# Minibinder edits against a zinc finger CGNR domain-containing protein

The target is a zinc finger CGNR domain-containing protein from Actinomycetes.

Target sequence: MSAETVWTDDHFIAGDAALDFANTVYRRTPELGADLLNSAGSLTAWLHHAKLLPPPEAGRGSVDDSAAALAEARHLRQLFWVIFDAQIDGRDMPTDALAGLFDQACRGLVSDVAIGPDGAMTPFTVHGGLTVLALQGIRLVLSPPPQPVRACDRCGWFYLDTSRSRRRRWCSMKTCGNQAKAARYRSAHPTA

Starting binder: DWDEFPDRVRRHARRQGLDVTPEEARDGVREFRDQARRNGLIVRPNPEALVLALFFVLERRARR

This is the structural model for those sequences.
């Protein structure tokens, strides 16, 4: 097993939690590593960082870090890829993928998410966190904000383009800088 | 039974401490159904749909 991913603010640059979750893998730049969502523990840590799961002290209930939870998360992420790619390309929304999002959003809302007086949804399990993520993805697609969703020209990460120029090409310089640093290191240290 | 569904959404919201008006519930349910239909999805007025309908109520409230 690879070392478990340590999340930092550099992994949360998209402007929306559903986009940040879709960005837990480098689809266009495999040289930067495999799937960042690489264990049930990394999933739980991601949800804590995204504020979609209470801190461990507050959430001392059962936290299931099983392979099933990780598989569920990866399936939701794949639905996001399909949907956000279609949205960016201006294609018709894939109905099977959207139905999958609705199904994910409906699971766990009775037992895994608290809704406060102001309408705020507070998940308290991993499954609840994925439920809230699915709702956020549905919002981006069916009630999109005025800022467009784009994909980074280099790594393919999704982001909301809040720039005044609307010409932002990359997810962030830190992310693209890390790619450039990794590529330069390999060029300087060839293995063949 | 879509005729009763806005009232079910209101009762669900009240159990969570939310005060949703009949007009808000009707409008949110209508938007949920319209968006599902536009995207080729058939939805039923089942208990799982209560959460999605309430989500649309809250999204409309935030936009006002």
């Amino acid at each position: 097993m690879s070392a478990e991913t340590v999340w930092t603010d550099d992994h949360f640059i998209a402007g929306d939690a559903a986009l940040d979750f879709a960005n837990t893998v480098y689809r266009r730049t495999p040289e930067l590593g495999a799937d960042l969502l690489n264990s049930a523990g990394s999933l739980t840590a991601w949800l804590h960082h995204a504020k979609l799961l209470p801190p461990p002290e507050a959430g001392r209930g059962s936290v299931d870090d099983s392979a099933a939870a990780l598989a569920e998360a990866r399936h939701l992420r794949q639905l996001f890829w399909v949907i956000f790619d279609a949205q960016i390309d201006g294609r018709d929304m894939p109905t099977d993928a959207l139905a999958g999002l609705f199904d994910q959003a409906c699971r766990g809302l009775v037992s895994d998410v608290a809704i406060g007086p102001d309408g705020a949804m507070t998940p308290f399990t991993v499954h609840g966190g994925l439920t809230v993520l699915a709702l956020q993805g549905i919002r981006l697609v069916l009630s999109p904000p005025p800022q467009p969703v784009r994909a980074c020209d280099r790594c393919g990460w999704f982001y909301l383009d809040t720039s005044r120029s609307r010409r932002r090409r990359w997810c962030s310089m830190k992310t693209c800088g890390n790619q450039a640093k990794a590529a330069r290191y390999r060029s300087a240290h060839p293995t063949a | 039974d879509w005729d009763e569904f806005p009232d079910r959404v209101r009762r669900h919201a009240r159990r969570q401490g939310l005060d949703v008006t009949p007009e808000e519930a009707r409008d949110g349910v209508r938007e949920f159904r319209d968006q599902a239909r536009r995207n080729g999805l058939i939805v039923r007025p089942n208990p799982e749909a209560l959460v999605l309908a309430l989500f649309f109520v809250l999204e409309r409230r935030a936009r006002r």

All structures and binding effects here come from computation, not experiment.

## Helix 3 and the binder's loops

The first design combines L41->F, V51->L, F55->M and F56->Y. Binder loop residue L41 rests on target L98 and F102; in helix 3, V51 meets target L109, F55 meets L135 and R139, and F56 grazes L142. Carrying these edits, the binder is predicted to bind less readily. No reliable pose emerges, so the cause is unclear, and the starting binder remains the working design.

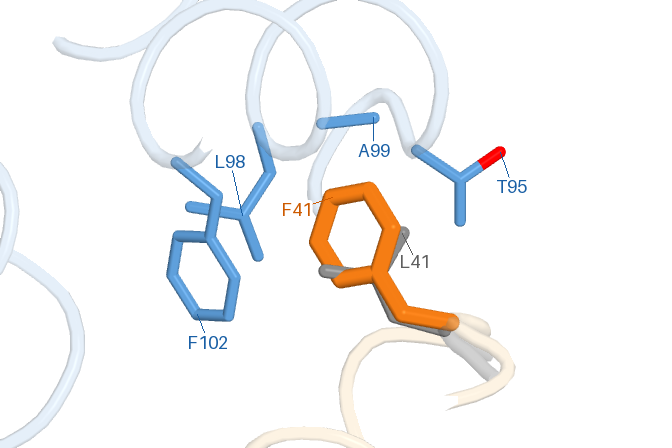
L41->F overlaid on the earlier pose near target L98 and F102, with the old side chain gray, the new orange and target residues blue. Throughout, dashed lines are the polar contacts of just the one model drawn; the text follows the consensus of the predictions, so the two can differ.

F55->K alone replaces the ring lying against target L135 and R139. In its presence, predicted binding is diminished. The complex is uncertain, but lysine probably fails to replace the nonpolar packing while bringing positive charge near R139. F55 stays.

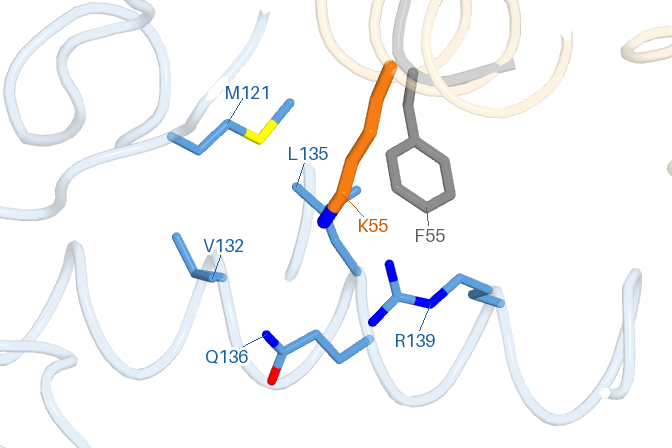
F55->K overlaid on the earlier pose near target L135 and R139.

L18->Y and F56->V change a binder loop residue touching target P117 and G119, and the ring at the edge of target L142. Modelling suggests poorer binding. Without a dependable pose, neither edit can be singled out, and both are dropped.

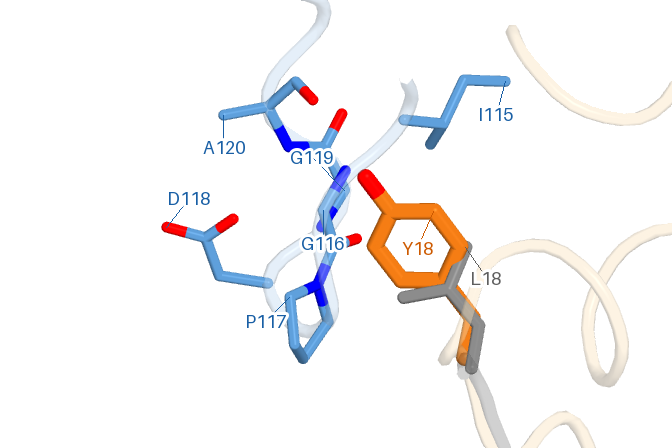
L18->Y overlaid on the earlier pose near target P117 and G119.

E48->K reverses a charge in helix 3, where the glutamate lies against target C106. It leaves the predicted hold on the target tighter. K48 keeps that contact and adds a salt bridge to target D103, so attraction likely replaces repulsion between two acids. This becomes the working design.

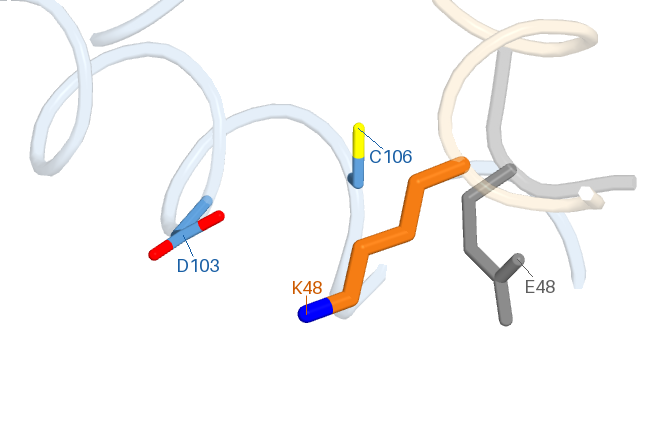
E48->K beside target D103 and C106.

## Polar contacts and the interface margins

N39->Q, K48->I, E59->S and R63->E come together. Binder N39, in helix 2, touches target L98; K48 and E59 pair with target D103 and R139, and R63 brushes S143. With these edits, predicted binding weakens sharply. No trustworthy pose results, though removing two salt bridges is a plausible cost. The set is discarded.

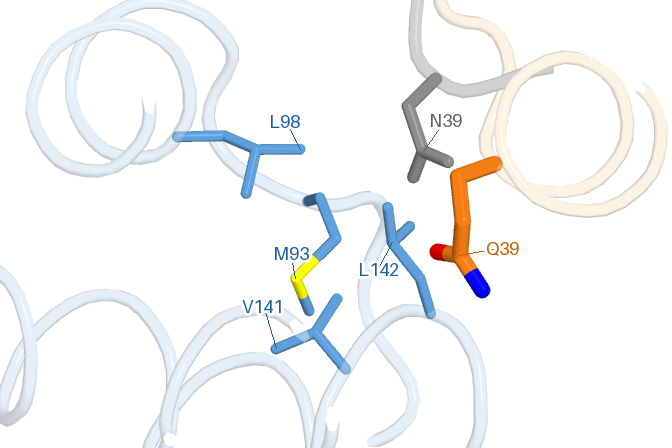
N39->Q near target L98 and L142.

The next design makes F32->Y, V51->T, F56->L and E59->Q. Binder F32, in helix 2, skims target F102; V51 covers C106 and L109, F56 meets L142, and E59 pairs with R139. The edited binder is expected to bind less readily. Its placement is uncertain, leaving the loss unexplained, and nothing is retained.

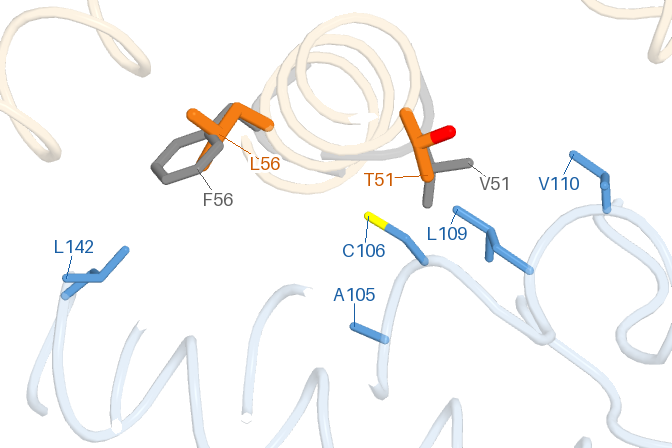
V51->T and F56->L near target C106, L109 and L142.

L18->T and V51->Y alter side chains resting on target I115 and P117, and on C106 and L109, respectively. In their presence, modelled binding appears essentially unaffected. T18 hydrogen-bonds to the target's G116 backbone, while Y51 lies on L109 and V110. The new contacts may simply offset those lost, and the working design stands.

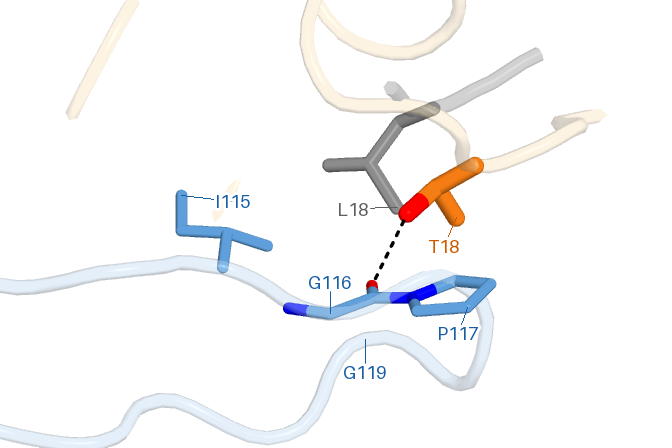
L18->T beside target I115, G116 and P117.

Q16->E, L18->E, F32->I and R63->L follow. Binder L18 sits on target I115 and P117, while Q16 (helix 1), F32 and R63 only graze I115, F102 and S143, respectively. The calculation suggests much poorer binding. No pose is convincing, although two new acids near nonpolar I115 and acidic D118 may be unfavorable. All four are dropped.

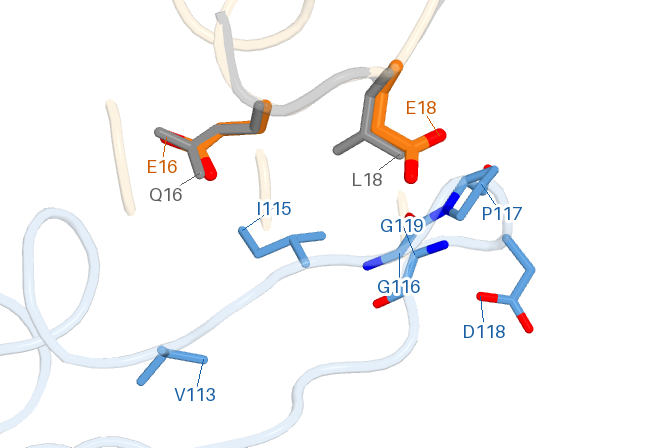
L18->E and Q16->E overlaid on the earlier pose near target I115, P117 and D118.

## The surfaces around target F102 and R139

L41->A and F55->S shrink two binder side chains, the first covering target T95, L98 and F102, the second L135 and R139. They leave the predicted hold far looser. The pose is unresolved, but lost nonpolar surface is a likely cause. Neither is kept.

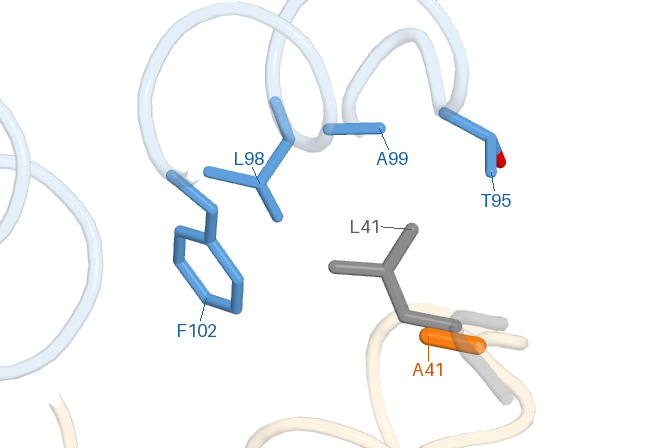
L41->A overlaid on the earlier pose near target T95, L98 and F102.

F55->Q alone puts a neutral amide in place of the ring on target L135 and R139. With it, computed binding weakens greatly. No reliable complex forms in the model. Since both lysine and glutamine fare worse, the loss of the broad nonpolar ring probably matters more than charge, and F55 is retained.

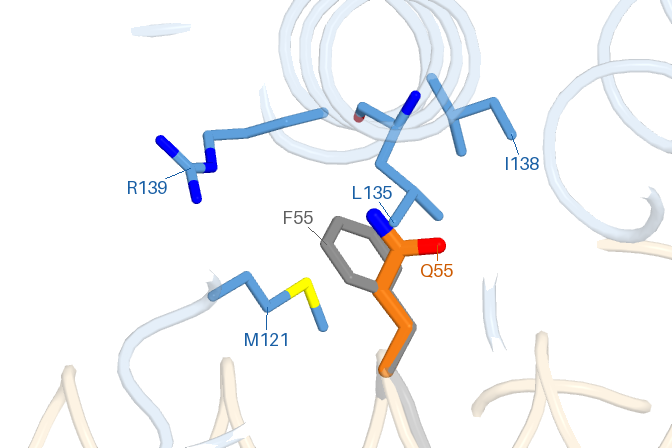
F55->Q overlaid on the earlier pose near target L135 and R139.

Q35->G removes a helix 2 side chain lying on target L142, and E59->M replaces the binder's salt bridge partner for R139. So edited, the binder is predicted to bind far more readily. M59 lies against R139 and G35 scarcely reaches L142, while binder E31 gains a hydrogen bond to target S143 and F32 settles on L142. Glycine may let helix 2 reseat, and methionine may suit the arginine's hydrocarbon stem, but their contributions cannot be separated. Both enter the working design.

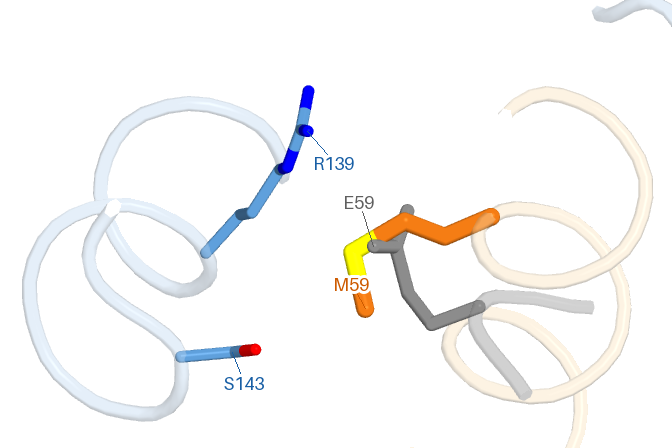
E59->M near target R139 and S143.

## The faces of helices 2 and 3

A36->W enlarges a helix 2 residue just reaching target L142, and L52->M changes a helix 3 residue on F102 and C106. In their presence, predicted binding is greatly diminished. W36 contacts target L98, F102 and L142, and M52 contacts F102, A105 and L135. However, binder N39 loses target M93 and L142, and L41 shifts from L98 to M93, suggesting that the added bulk displaces neighbors. The pair is discarded.

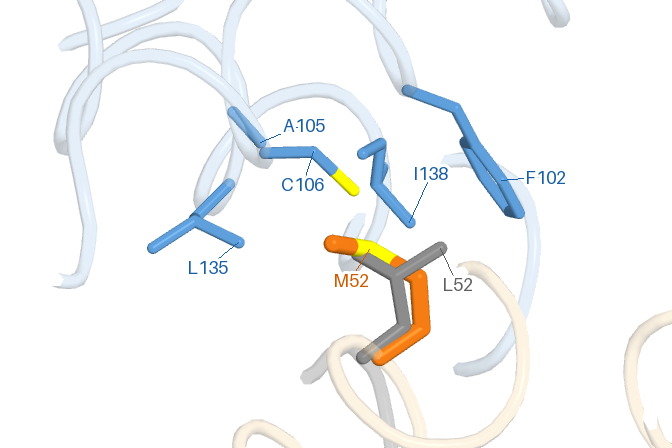
L52->M among target F102, A105, C106 and L135.

K48->R, V51->I, F56->S and L58->I all fall in helix 3. Binder K48 pairs with target D103, V51 covers C106 and L109, F56 covers I138 and L142, and L58 meets I115 and G119. Modelling suggests far poorer binding. R48 and I51 preserve their contacts, but S56 makes no stable one and I58 loses I115; binder L18 also leaves I115, and F55 leaves R139. Reduced packing at 56 and 58 is the likelier cause. None is kept.

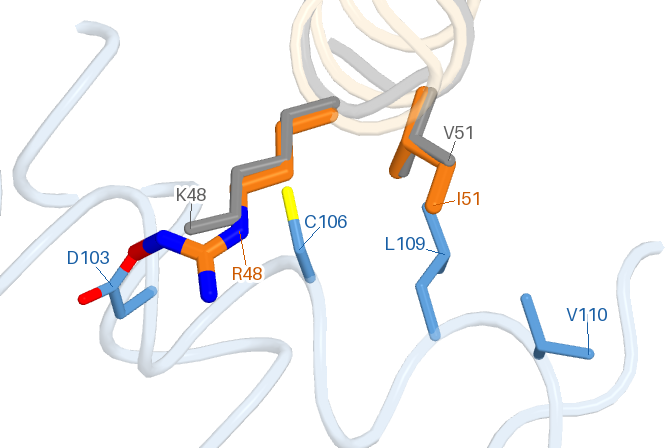
K48->R and V51->I beside target D103, C106 and L109.

E31->D shortens the binder side chain hydrogen-bonded to target S143, and A36->N adds an amide at the edge of L142. They leave the computed hold looser. N36 touches L142, but D31, perhaps too short, has no lasting contact. Binder F32 and L41 also lose target F102, and N39 loses L142. The working design is unchanged.

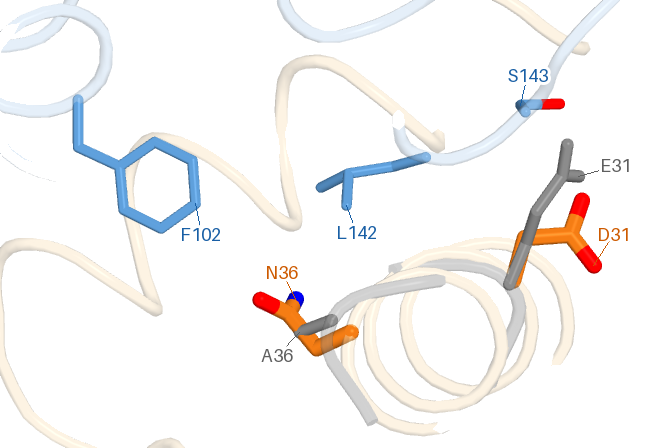
A36->N and E31->D near target F102, L142 and S143.

A36->M, I42->K, L52->M and L54->F come together. Binder A36 grazes target L142 and L52 rests on F102 and C106, whereas loop residue I42 and helix 3 residue L54 have no stable target contact. With these edits, predicted binding improves. M36 reaches target F102 and L142, M52 meets F102 and I138, and F54 covers L109 and I115; K42 stays uninvolved. Binder R61 gains target D118 and G119, though contacts from L18 to I115, F32 to F102 and N39 to M93 disappear. Broader nonpolar coverage probably helps, with flexible methionine perhaps fitting position 36 better than tryptophan, but no edit is isolated. All four are kept.

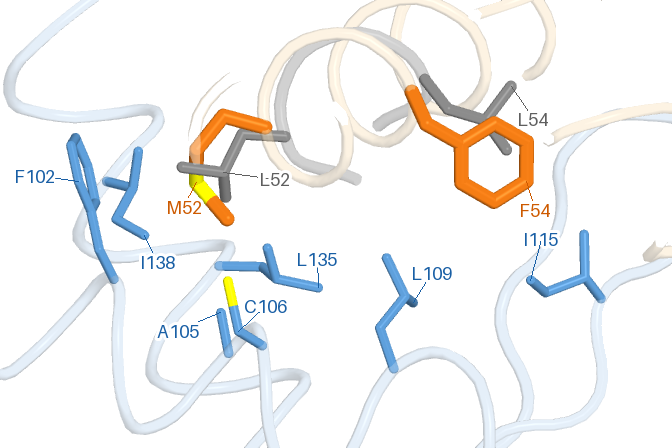
L52->M and L54->F among target F102, L109, I115 and I138.

## What the target favors

This last design is the best overall, with a confidently modelled interface and predicted binding far better than at the start. It carries Q35->G, A36->M, I42->K, E48->K, L52->M, L54->F and E59->M.

Final binder: DWDEFPDRVRRHARRQGLDVTPEEARDGVREFRDGMRRNGLKVRPNPKALVMAFFFVLMRRARR

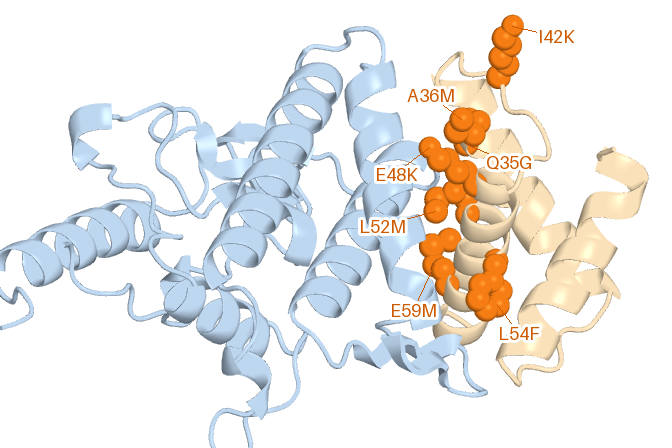
The final complex, with the target pale blue, the binder pale orange and side chains that differ from the start as orange spheres.

The predictions favor a largely nonpolar helix 3. Single edits support phenylalanine at binder position 55, against target M121, L135 and R139, and a positive side chain at 48, opposite target D103. Grouped edits support rings at 54 and 56, leucine at 58, and methionines at 36, 52 and 59, together covering target F102, L109, I115, I138, R139 and L142. They also favor glycine at 35 and a glutamate at 31 that reaches target S143.

The clearest thing to avoid is a polar replacement for binder F55. Less certainly, the predictions disfavor small side chains at 41 and 56, acids at 16 and 18, and tryptophan at 36, where new contacts appear to come at the expense of neighboring ones.